# Comparing antibody variants against ComFB

The target is the late competence development protein ComFB, from the Terrabacteria group.

Target sequence: MVKNYMEEVVNQEIMKILKNYPQQCQCVRCINDMKAITLNDLPPKYIATDQGEVYTKVSELSIQFATDVTRALIDAINRVGEYPRHRK

Starting antibody Fv, numbered sequentially along each chain: VH: QVQLVQSGAEVKKPGASVKVSCKASGYNFPRYFINWVRQAPGQGLEWMGWIIPSVGVADYAQKVQGRVTMTADTSTSTAYMDLRSLRSDDTAVYYCARYGVIGGRVAIDVWGQGTTVTVSS VL: DIVMTQTPLSLSVTPGQPASISCKSSQSLLRGNGRTKLYWYLQKPGQPPQLLIYELSNRYSGVPDRFSGSGSGTDFTLKISRVEAEDVGIYYCMQDFTYTDTFGQGTKVEIK

Predicted starting complex, target first:
Amino acid sequence: MVKNYMEEVVNQEIMKILKNYPQQCQCVRCINDMKAITLNDLPPKYIATDQGEVYTKVSELSIQFATDVTRALIDAINRVGEYPRHRK
Amino acid sequence: QVQLVQSGAEVKKPGASVKVSCKASGYNFPRYFINWVRQAPGQGLEWMGWIIPSVGVADYAQKVQGRVTMTADTSTSTAYMDLRSLRSDDTAVYYCARYGVIGGRVAIDVWGQGTTVTVSS
Amino acid sequence: DIVMTQTPLSLSVTPGQPASISCKSSQSLLRGNGRTKLYWYLQKPGQPPQLLIYELSNRYSGVPDRFSGSGSGTDFTLKISRVEAEDVGIYYCMQDFTYTDTFGQGTKVEIK
């Protein structure tokens, strides 16, 4: 199976960062919007996996790569925070 | 209204350090990251780095890597840029600027007034 | 880093005439979602820079409609349909595609 490894990275990091945003809406729709925006702002990293699993831990990322993911997540969190779908 | 107000002009000798402050008001300071951009006399804009106050993560331009530290104090809504081992070619106006959300997109939308740092022997 | 190259570096314009500034990036600024991470700033004499155009062609609030941005993934243009005295200053293009923001060298626009 071929997967975009960035999906696993974003899934692991978004909840950690959202702890710093307690007043941000974290419903399924808003979280999915933040994830989608983030993934569209990062270059994909396609990998081939057995049985569709990804085994690389986020802690093994380079410092620069982790910094770029964090910036993309913050941008997405702020964009969704200004225009949440569920309240409009 | 959103404002960024910077500390006053500094005159330093080579080898010294300078710490420029950038006080934010009119918005939720921890949510939006702050860029630092400098401009040498008669020259263009040079990006120095950014900091995300909510998480304390910063990234620096390669030219100043190892000499600069960017920090934020969320309790006072103030960002800081500390540049060490000053050289004469660090003489510049230093700006802080925030990334905001405009029409569902992000952009640098508000700039501080600038802080002149003069490094001379 | 993405290199941003502006031409011309200096432009002298008769009031009321059009002006055009070119910016070229060393790689594409087009994201997969169709958004182009290209911005234009104006620095008037003695002032900090101010945002004119964000994400290729969107005018910032309060920017007159005589300013327009256009371009492709690597070649960009800022146009001023009728230059006015208040438009003097240095124009910069900027990219944030790589999260290590970089500026063009600047284009000084002045009235002759």
């Amino acid at each position: 199976m071929v997967k975009n490894y960035m999906e696993e990275v974003v899934n692991q990091e978004i909840m950690k960062i959202l702890k710093n945003y307690p007043q941000q809406c974290q419903c399924v729709r808003c979280i999915n919007d933040m994830k989608a925006i983030t993934l569209n702002d990062l270059p994909p990293k396609y990998i081939a996996t057995d049985q569709g699993e990804v085994y690389t831990k986020v802690s093994e990322l380079s410092i620069q790569f982790a910094t770029d993911v964090t910036r993309a997540l913050i941008d997405a969190i702020n964009r969704v925070g200004e225009y949440p779908r569920h309240r409009k | 209204q959103v404002q960024l107000v910077q500390s006053g002009a500094e005159v330093k000798k080579p080898g010294a350090s300078v710490k420029v402050s950038c006080k934010a008001s009119g918005y939720n300071f921890p949510r939006y990251f702050i860029n630092w951009v400098r401009q040498a006399p008669g020259q263009g804009l040079e990006w120095m780095g950014w900091i995300i106050p909510s998480v304390g993560v910063a990234d620096y331009a390669q030219k100043v890597q190892g000499r600069v530290t960017m920090t934020a104090d969320t309790s006072t809504s103030t960002a800081y840029m500390d540049l060490r081992s000053l050289r004469s070619d660090d003489t510049a106006v230093y700006y802080c600027a925030r990334y905001g959300v405009i029409g569902g997109r992000v952009a640098i939308d508000v700039w501080g007034q600038g802080t002149t740092v003069t490094v001379s022997s | 880093d993405i290199v941003m190259t502006q031409t011309p570096l200096s432009l002298s314009v008769t009031p009321g005439q059009p002006a055009s500034i070119s910016c070229k990036s060393s790689q594409s600024l087009l994201r997969g979602n169709g958004r182009t991470k290209l911005y234009w700033y104006l620095q008037k004499p003695g002032q900090p820079p101010q945002l004119l155009i964000y994400e290729l062609s969107n005018r910032y609030s309060g920017v007159p409609d005589r300013f327009s941005g256009s371009g492709s993934g690597t070649d960009f243009t800022l146009k001023i349909s009728r230059v006015e005295a208040e438009d003097v200053g240095i124009y910069y293009c900027m990219q944030d595609f790589t999260y290590t923001d970089t500026f063009g060298q600047g284009t000084k626009v002045e009235i002759k």

All structures and outcomes here are computed predictions, and nothing has been measured in a lab.

## Step 1: Heavy-chain R31L

Arg31 in CDR-H1 rests against target Tyr21 and hydrogen-bonds to Gln24 and Asn78. With leucine in its place, predicted affinity is lower, and the starting design remains the running best.

The variant cannot be placed reliably on the target, so its contacts are unknown. Leucine's side chain cannot form hydrogen bonds, which probably makes it a poor partner for the two target amides.

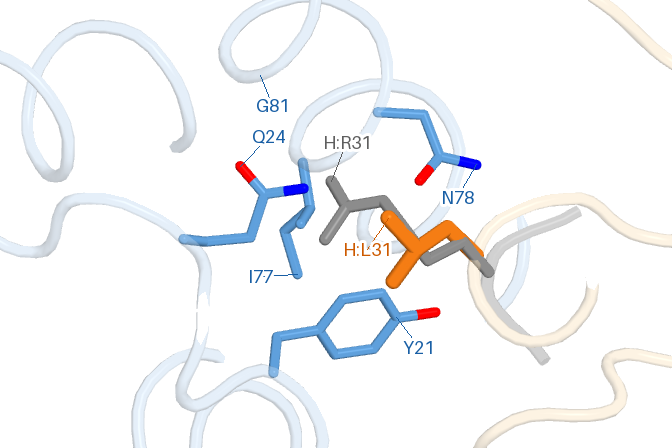
Heavy-chain R31L, with the old side chain in gray, the new one in orange, and target residues including Tyr21, Gln24 and Asn78 in blue. Only one of the repeated predictions is pictured each time, with dashes for its possible hydrogen bonds; some don't hold up in repeat predictions, and the text doesn't count them.

## Step 2: Heavy-chain Y32H and V106P

Tyr32 in CDR-H1 touches target Asn78 and hydrogen-bonds to Glu82, while Val106 in CDR-H3 lies against target Asp75 and Arg79. Together, the changes are expected to reduce affinity and are dropped.

No dependable model of the complex emerges. Histidine may be too short to reach Glu82, and proline may distort the loop, but their effects cannot be separated.

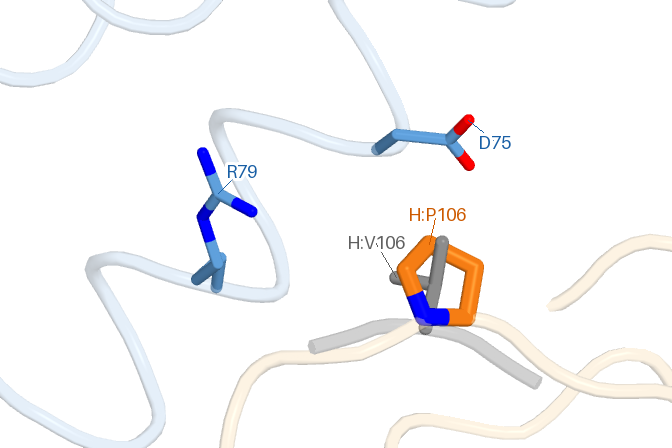
Heavy-chain V106P beside target Asp75 and Arg79.

## Step 3: Heavy-chain W50Y and light-chain T100N

Trp50 in CDR-H2 covers target Thr67 and Arg71, whereas Thr100 in CDR-L3 has no consistent partner. This variant is a poorer predicted binder, so the starting design stays.

Its position on the target is too uncertain for contacts to explain the result, and either change could be responsible.

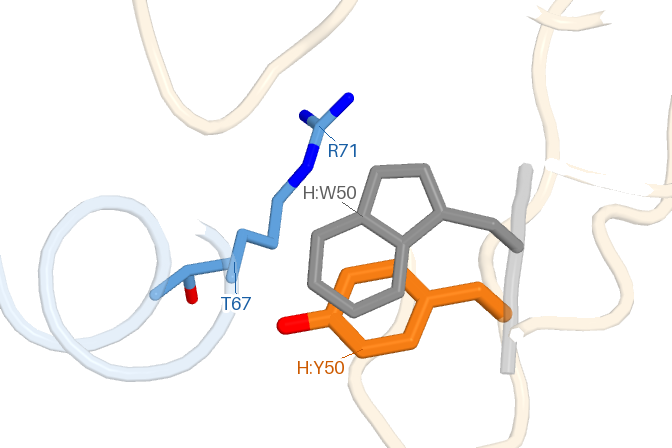
Heavy-chain W50Y with target Thr67 and Arg71.

## Step 4: Light-chain N33D and Y99F

Asn33 in CDR-L1 touches target Asn40. Tyr99 in CDR-L3 sits against the target helix at Asp68, Arg71 and Ala72, and hydrogen-bonds to the backbone of Asp41. Predicted affinity is far higher, and both changes enter the running best.

Phe99 gives up its hydrogen bonds but keeps the helix contacts. Asp33 still touches target Asn40, although its charge lies near the like charge of Asp41. Light-chain Arg35 gains a salt bridge to target Asp41 and contact with Arg79. Removing the hydroxyl may make the ring easier to bury, and the aspartate may help orient Arg35, but neither change can be credited alone.

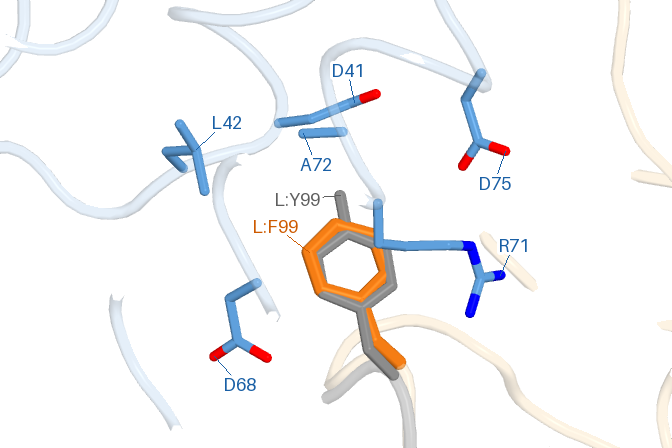
Light-chain Y99F among target Asp41, Asp68, Arg71 and Ala72.

## Step 5: Light-chain T100R

Thr100 in CDR-L3 makes no lasting contact with the target. Arginine here is expected to enhance affinity and is carried forward.

The new side chain only grazes target Gln64, so direct contacts explain little. A longer-range attraction to acidic target residues such as Asp68 is one possibility.

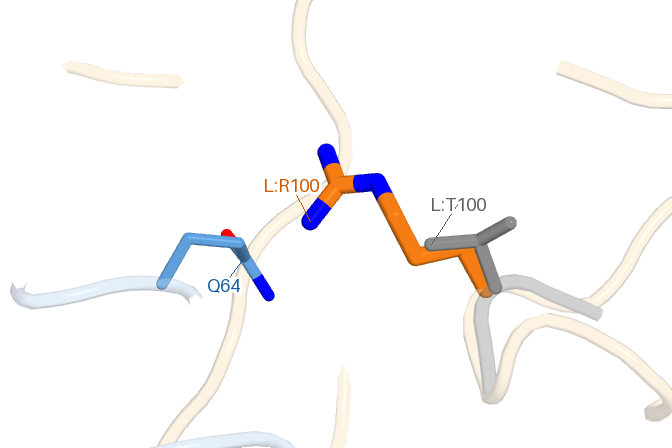
Light-chain T100R near target Gln64.

## Step 6: Heavy-chain F33D and W50Y

Phe33 in CDR-H1 contacts target Arg71 and Ile74, and Trp50 in CDR-H2 contacts target Thr67 and Arg71. The pair is predicted to be neutral and is not kept.

Asp33 forms a salt bridge with Arg71, which heavy-chain Tyr50 and Ile52 also touch. The changed residues no longer reach Ile74 or Thr67, so the new charge pairing may simply offset lost packing.

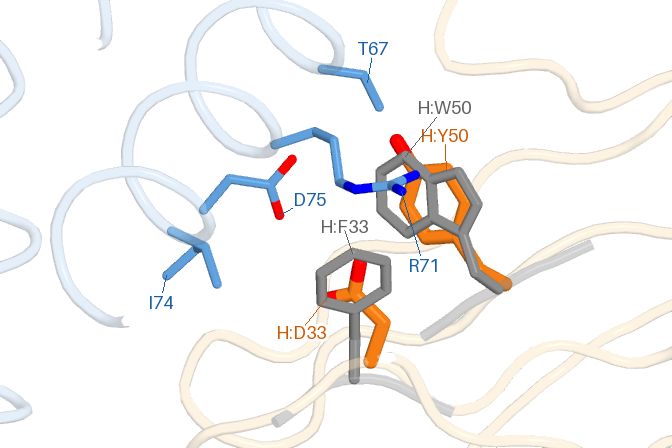
Heavy-chain F33D and W50Y with target Thr67, Arg71, Ile74 and Asp75.

## Step 7: Heavy-chain F33Y

This change adds a hydroxyl to the CDR-H1 ring that lies on target Arg71 and Ile74. Predicted affinity is about the same, and the running best retains phenylalanine.

Tyr33 preserves the packing and adds hydrogen bonds to target Arg71 and Asp75. Such bonds replace ones the same groups could make with water, which may be why they bring no clear gain.

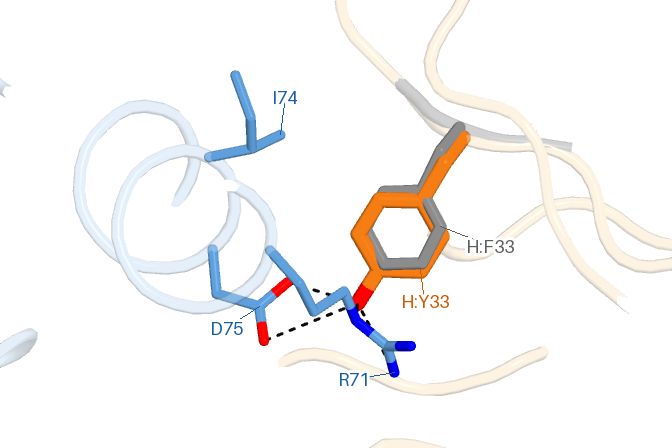
Heavy-chain F33Y against target Arg71, Ile74 and Asp75.

## Step 8: Heavy-chain Y32N and R105I

Tyr32 in CDR-H1 engages target Asn78 and Glu82, while Arg105 in CDR-H3 just brushes target Arg79. The variant is predicted to bind worse and is set aside.

Asn32 hardly reaches Asn78 and loses the Glu82 hydrogen bond, and Ile105 has no stable contact. Heavy-chain Asp59 also loses its bond to target Gln64, though heavy-chain Tyr99 gains one to Arg71. As in step 2, tyrosine's reach may matter, but a second change clouds the comparison.

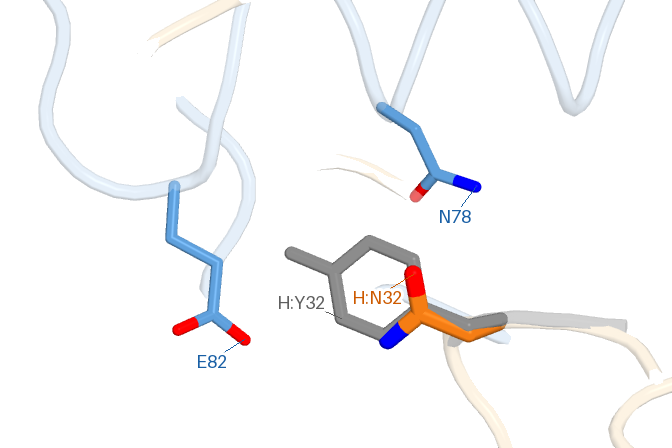
Heavy-chain Y32N beside target Asn78 and Glu82.

## Step 9: Heavy-chain V101A and light-chain R31S

Val101 in CDR-H3 nestles among target Asn78, Arg79, Glu82 and Tyr83. Arg31 in CDR-L1 holds target Asp41 through a salt bridge and a hydrogen bond to its backbone. Shortening both is predicted to be deleterious, so neither change is kept.

Ala101 touches only Glu82, and Ser31 skims Asn40 and Asp41. Heavy-chain Tyr32 and Val106 lose contacts too. New light-chain salt bridges, from Asp33 to target Arg79 and from Lys37 to target Asp41, apparently fail to compensate.

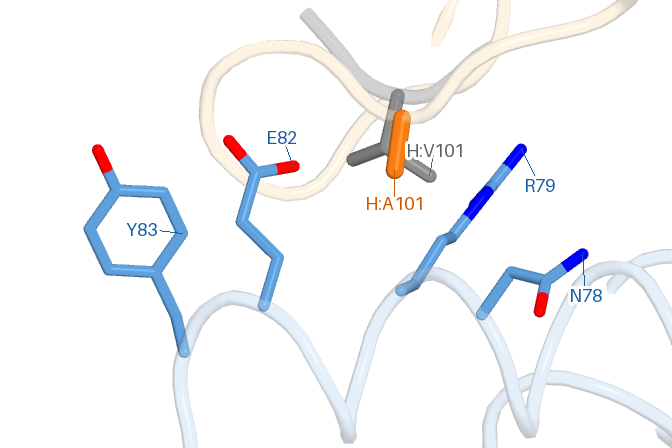
Heavy-chain V101A among target Asn78, Arg79, Glu82 and Tyr83.

## Step 10: Heavy-chain V57A and V106S

Val57 in CDR-H2 leans on target Thr70, and Val106 in CDR-H3 on target Asp75 and Arg79. The result is a better predicted binder and becomes the running best.

Ser106 hydrogen-bonds to Asp75. Ala57 nearly loses Thr70, while nearby heavy-chain Val55 gains contact with target Ile74. A small hydroxyl plausibly suits the charged patch better than valine does, although the adjustment in CDR-H2 could also account for the gain.

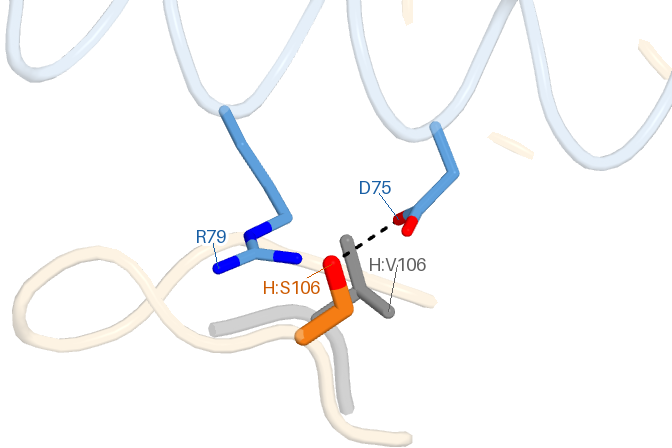
Heavy-chain V106S with target Asp75 and Arg79.

## Step 11: Heavy-chain I52V and Y99R

Ile52 in CDR-H2 meets target Ile74, while Tyr99 in CDR-H3 makes only glancing contact with target Arg71 and Asp75. Predicted affinity hardly moves, and the running best stands.

Val52 still reaches Ile74. Arg99 forms a salt bridge with Asp75 but lies near the positive Arg71, and heavy-chain Ser106 loses its bond to Asp75. Even with extra contacts from light-chain Phe99, gains and losses seem to cancel.

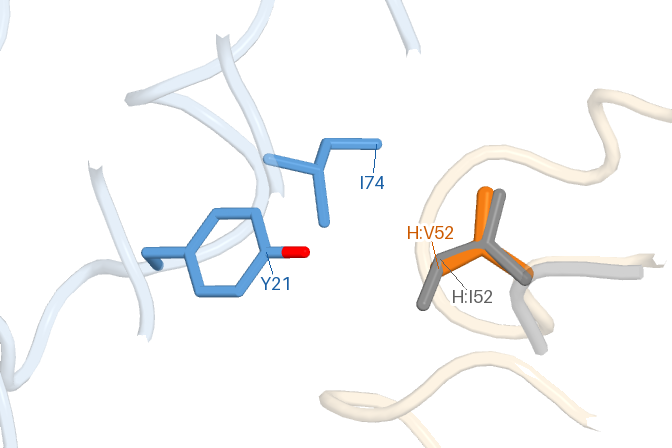
Heavy-chain I52V near target Tyr21 and Ile74.

## Step 12: Heavy-chain V101P and light-chain D33L

Val101 in CDR-H3 contacts target Asn78, Arg79 and Glu82. Asp33 in CDR-L1 touches target Asn40, close to Asp41. These changes are expected to leave affinity much as it is and are not adopted.

Pro101 keeps valine's contacts and adds Tyr83, while Leu33 touches Asn40 without the charge repulsion. Heavy-chain Tyr99 gains contacts, but heavy-chain Tyr32 lets go of target Asn78 and Glu82, and light-chain Arg31 loses its salt bridge. Losses among neighbors may therefore balance the local gains.

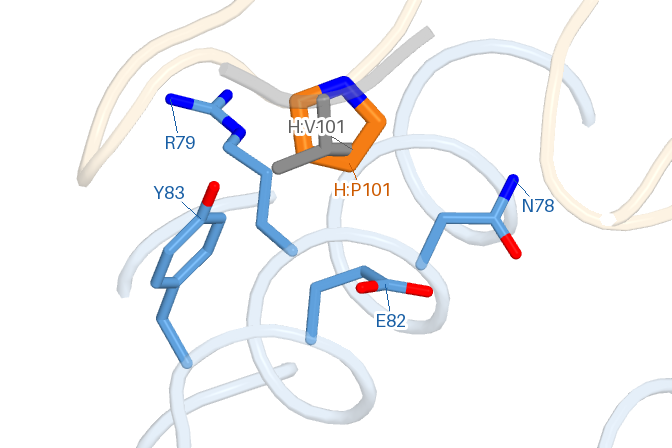
Heavy-chain V101P with target Asn78, Arg79, Glu82 and Tyr83.

## Step 13: Light-chain R100W

Arg100 in CDR-L3 lightly touches target Gln64. Tryptophan is expected to reduce affinity, so arginine stays.

Trp100 makes similarly faint contact, and heavy-chain Val55 loses its contact with target Asn20. The local contacts give no clear reason, but arginine's advantage over both threonine and tryptophan is consistent with a role for positive charge.

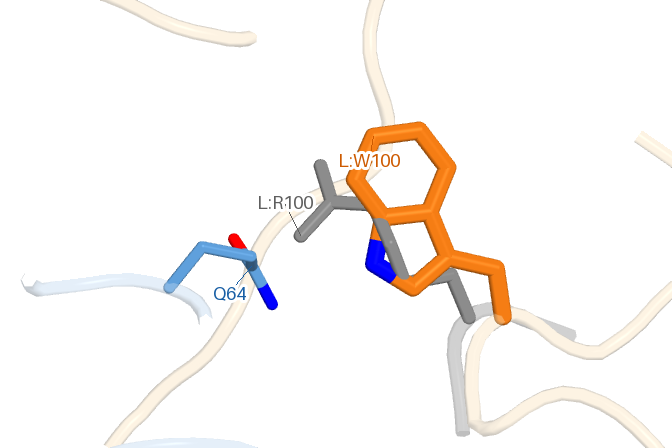
Light-chain R100W beside target Gln64.

## Step 14: Heavy-chain I52V and G104E

Ile52 in CDR-H2 rests on target Ile74, and Gly104 in CDR-H3 hydrogen-bonds through its backbone to target Arg79. The variant is predicted to bind about as well as the running best and does not replace it.

Both interactions survive. Glu104 adds contact with target Tyr83, while light-chain Arg35 loses its packing against Arg79. A bond made by the backbone needs no particular side chain, which may explain the tolerance.

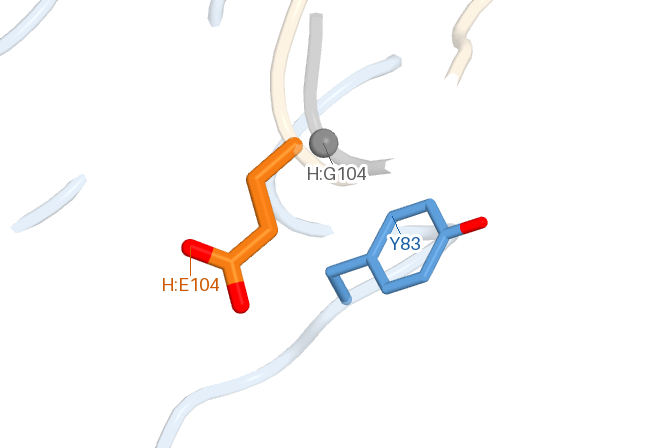
Heavy-chain G104E next to target Tyr83.

## Step 15: Light-chain F99E

Phe99 in CDR-L3 lies across target Asp68, Arg71 and Ala72. With glutamate there, predicted affinity is far lower, and the change is rejected.

Glu99 and light-chain Asp101 both form salt bridges with Arg71, but contact with Ala72 disappears. The bridges probably cannot repay the cost of removing a broad nonpolar ring and placing a negative charge against Asp68.

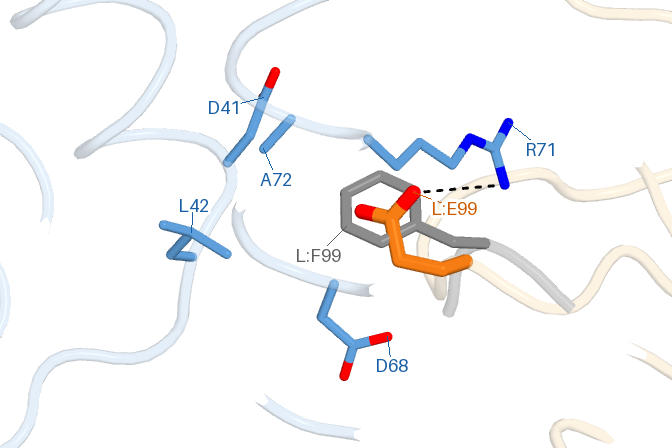
Light-chain F99E among target Asp68, Arg71 and Ala72.

## Step 16: Heavy-chain F33E and G104Q

Phe33 in CDR-H1 now touches target Arg71, Ile74 and Asp75, and the backbone of Gly104 in CDR-H3 bonds to target Arg79. The combination is predicted to be neutral, leaving the running best unchanged.

Glu33 trades the ring's packing for a salt bridge to Arg71, which heavy-chain Ile52 and Tyr99 now contact as well. Gln104 keeps the backbone bond and reaches target Tyr83. As in step 6, charge pairing seems able to stand in for this ring.

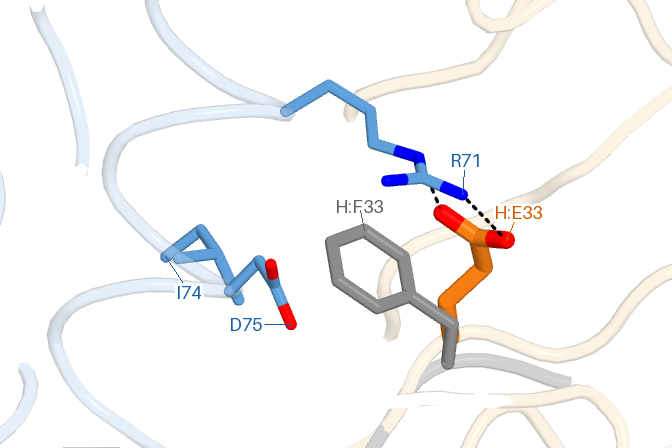
Heavy-chain F33E with target Arg71, Ile74 and Asp75.

## Step 17: Heavy-chain D59S and light-chain F99I

Asp59 in CDR-H2 hydrogen-bonds to target Gln64, touches Thr67 and sits near the like-charged Asp68. Phe99 in CDR-L3 covers target Asp68, Arg71 and Ala72. This variant is a much poorer predicted binder and is discarded.

Ser59 keeps the Gln64 bond and removes the repulsion but loses Thr67. Ile99 misses Ala72, and light-chain Asp101 again pairs with Arg71. The resemblance to step 15 suggests that the ring's shape matters as well as its nonpolar character, though D59S may share responsibility.

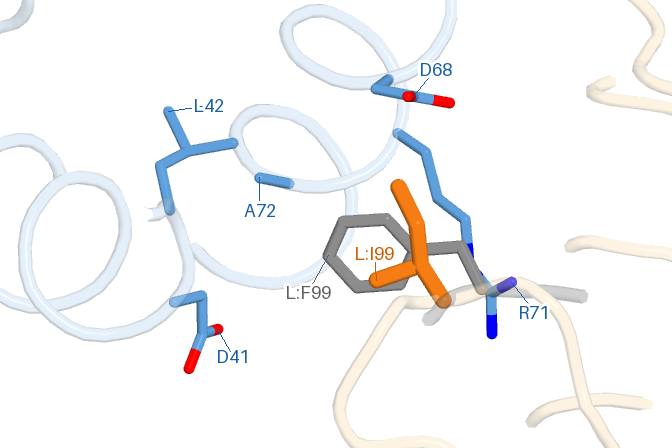
Light-chain F99I against target Asp68, Arg71 and Ala72.

## The best design and what the predictions favor

The overall best is the design from step 10, carrying heavy-chain V57A and V106S and light-chain N33D, Y99F and T100R. It is predicted to bind far better than the start, and its interface is modelled with confidence.

Final sequence: VH: QVQLVQSGAEVKKPGASVKVSCKASGYNFPRYFINWVRQAPGQGLEWMGWIIPSVGAADYAQKVQGRVTMTADTSTSTAYMDLRSLRSDDTAVYYCARYGVIGGRSAIDVWGQGTTVTVSS VL: DIVMTQTPLSLSVTPGQPASISCKSSQSLLRGDGRTKLYWYLQKPGQPPQLLIYELSNRYSGVPDRFSGSGSGTDFTLKISRVEAEDVGIYYCMQDFTFRDTFGQGTKVEIK

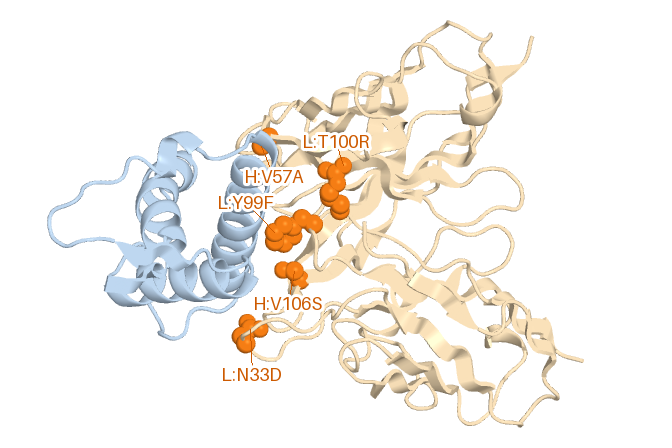
The final complex, with the target in pale blue, the binder in pale orange, and side chains that differ from the start as orange spheres.

The predictions favor a binder that covers the target's helical surface from Gln64 to Glu82. The clearest preference is for phenylalanine at light-chain 99, against target Asp68, Arg71 and Ala72. Single changes also support arginine at heavy-chain 31, by target Tyr21 and Gln24, and at light-chain 100.

Paired changes point less firmly to tyrosine at heavy-chain 32, valine or proline at heavy-chain 101, serine at heavy-chain 106 facing target Asp75, and arginine at light-chain 31 facing target Asp41. There is more freedom elsewhere in the heavy chain: position 33 accepts an aromatic or acidic partner for target Arg71, 52 accepts isoleucine or valine, and 104 accepts glycine, glutamate or glutamine.

The predictions argue against removing the ring at light-chain 99 or shortening the side chains that reach target Asp41, Asn78 and Glu82. They also give no automatic reward for an added salt bridge or hydrogen bond, which has to be weighed against the contacts it displaces.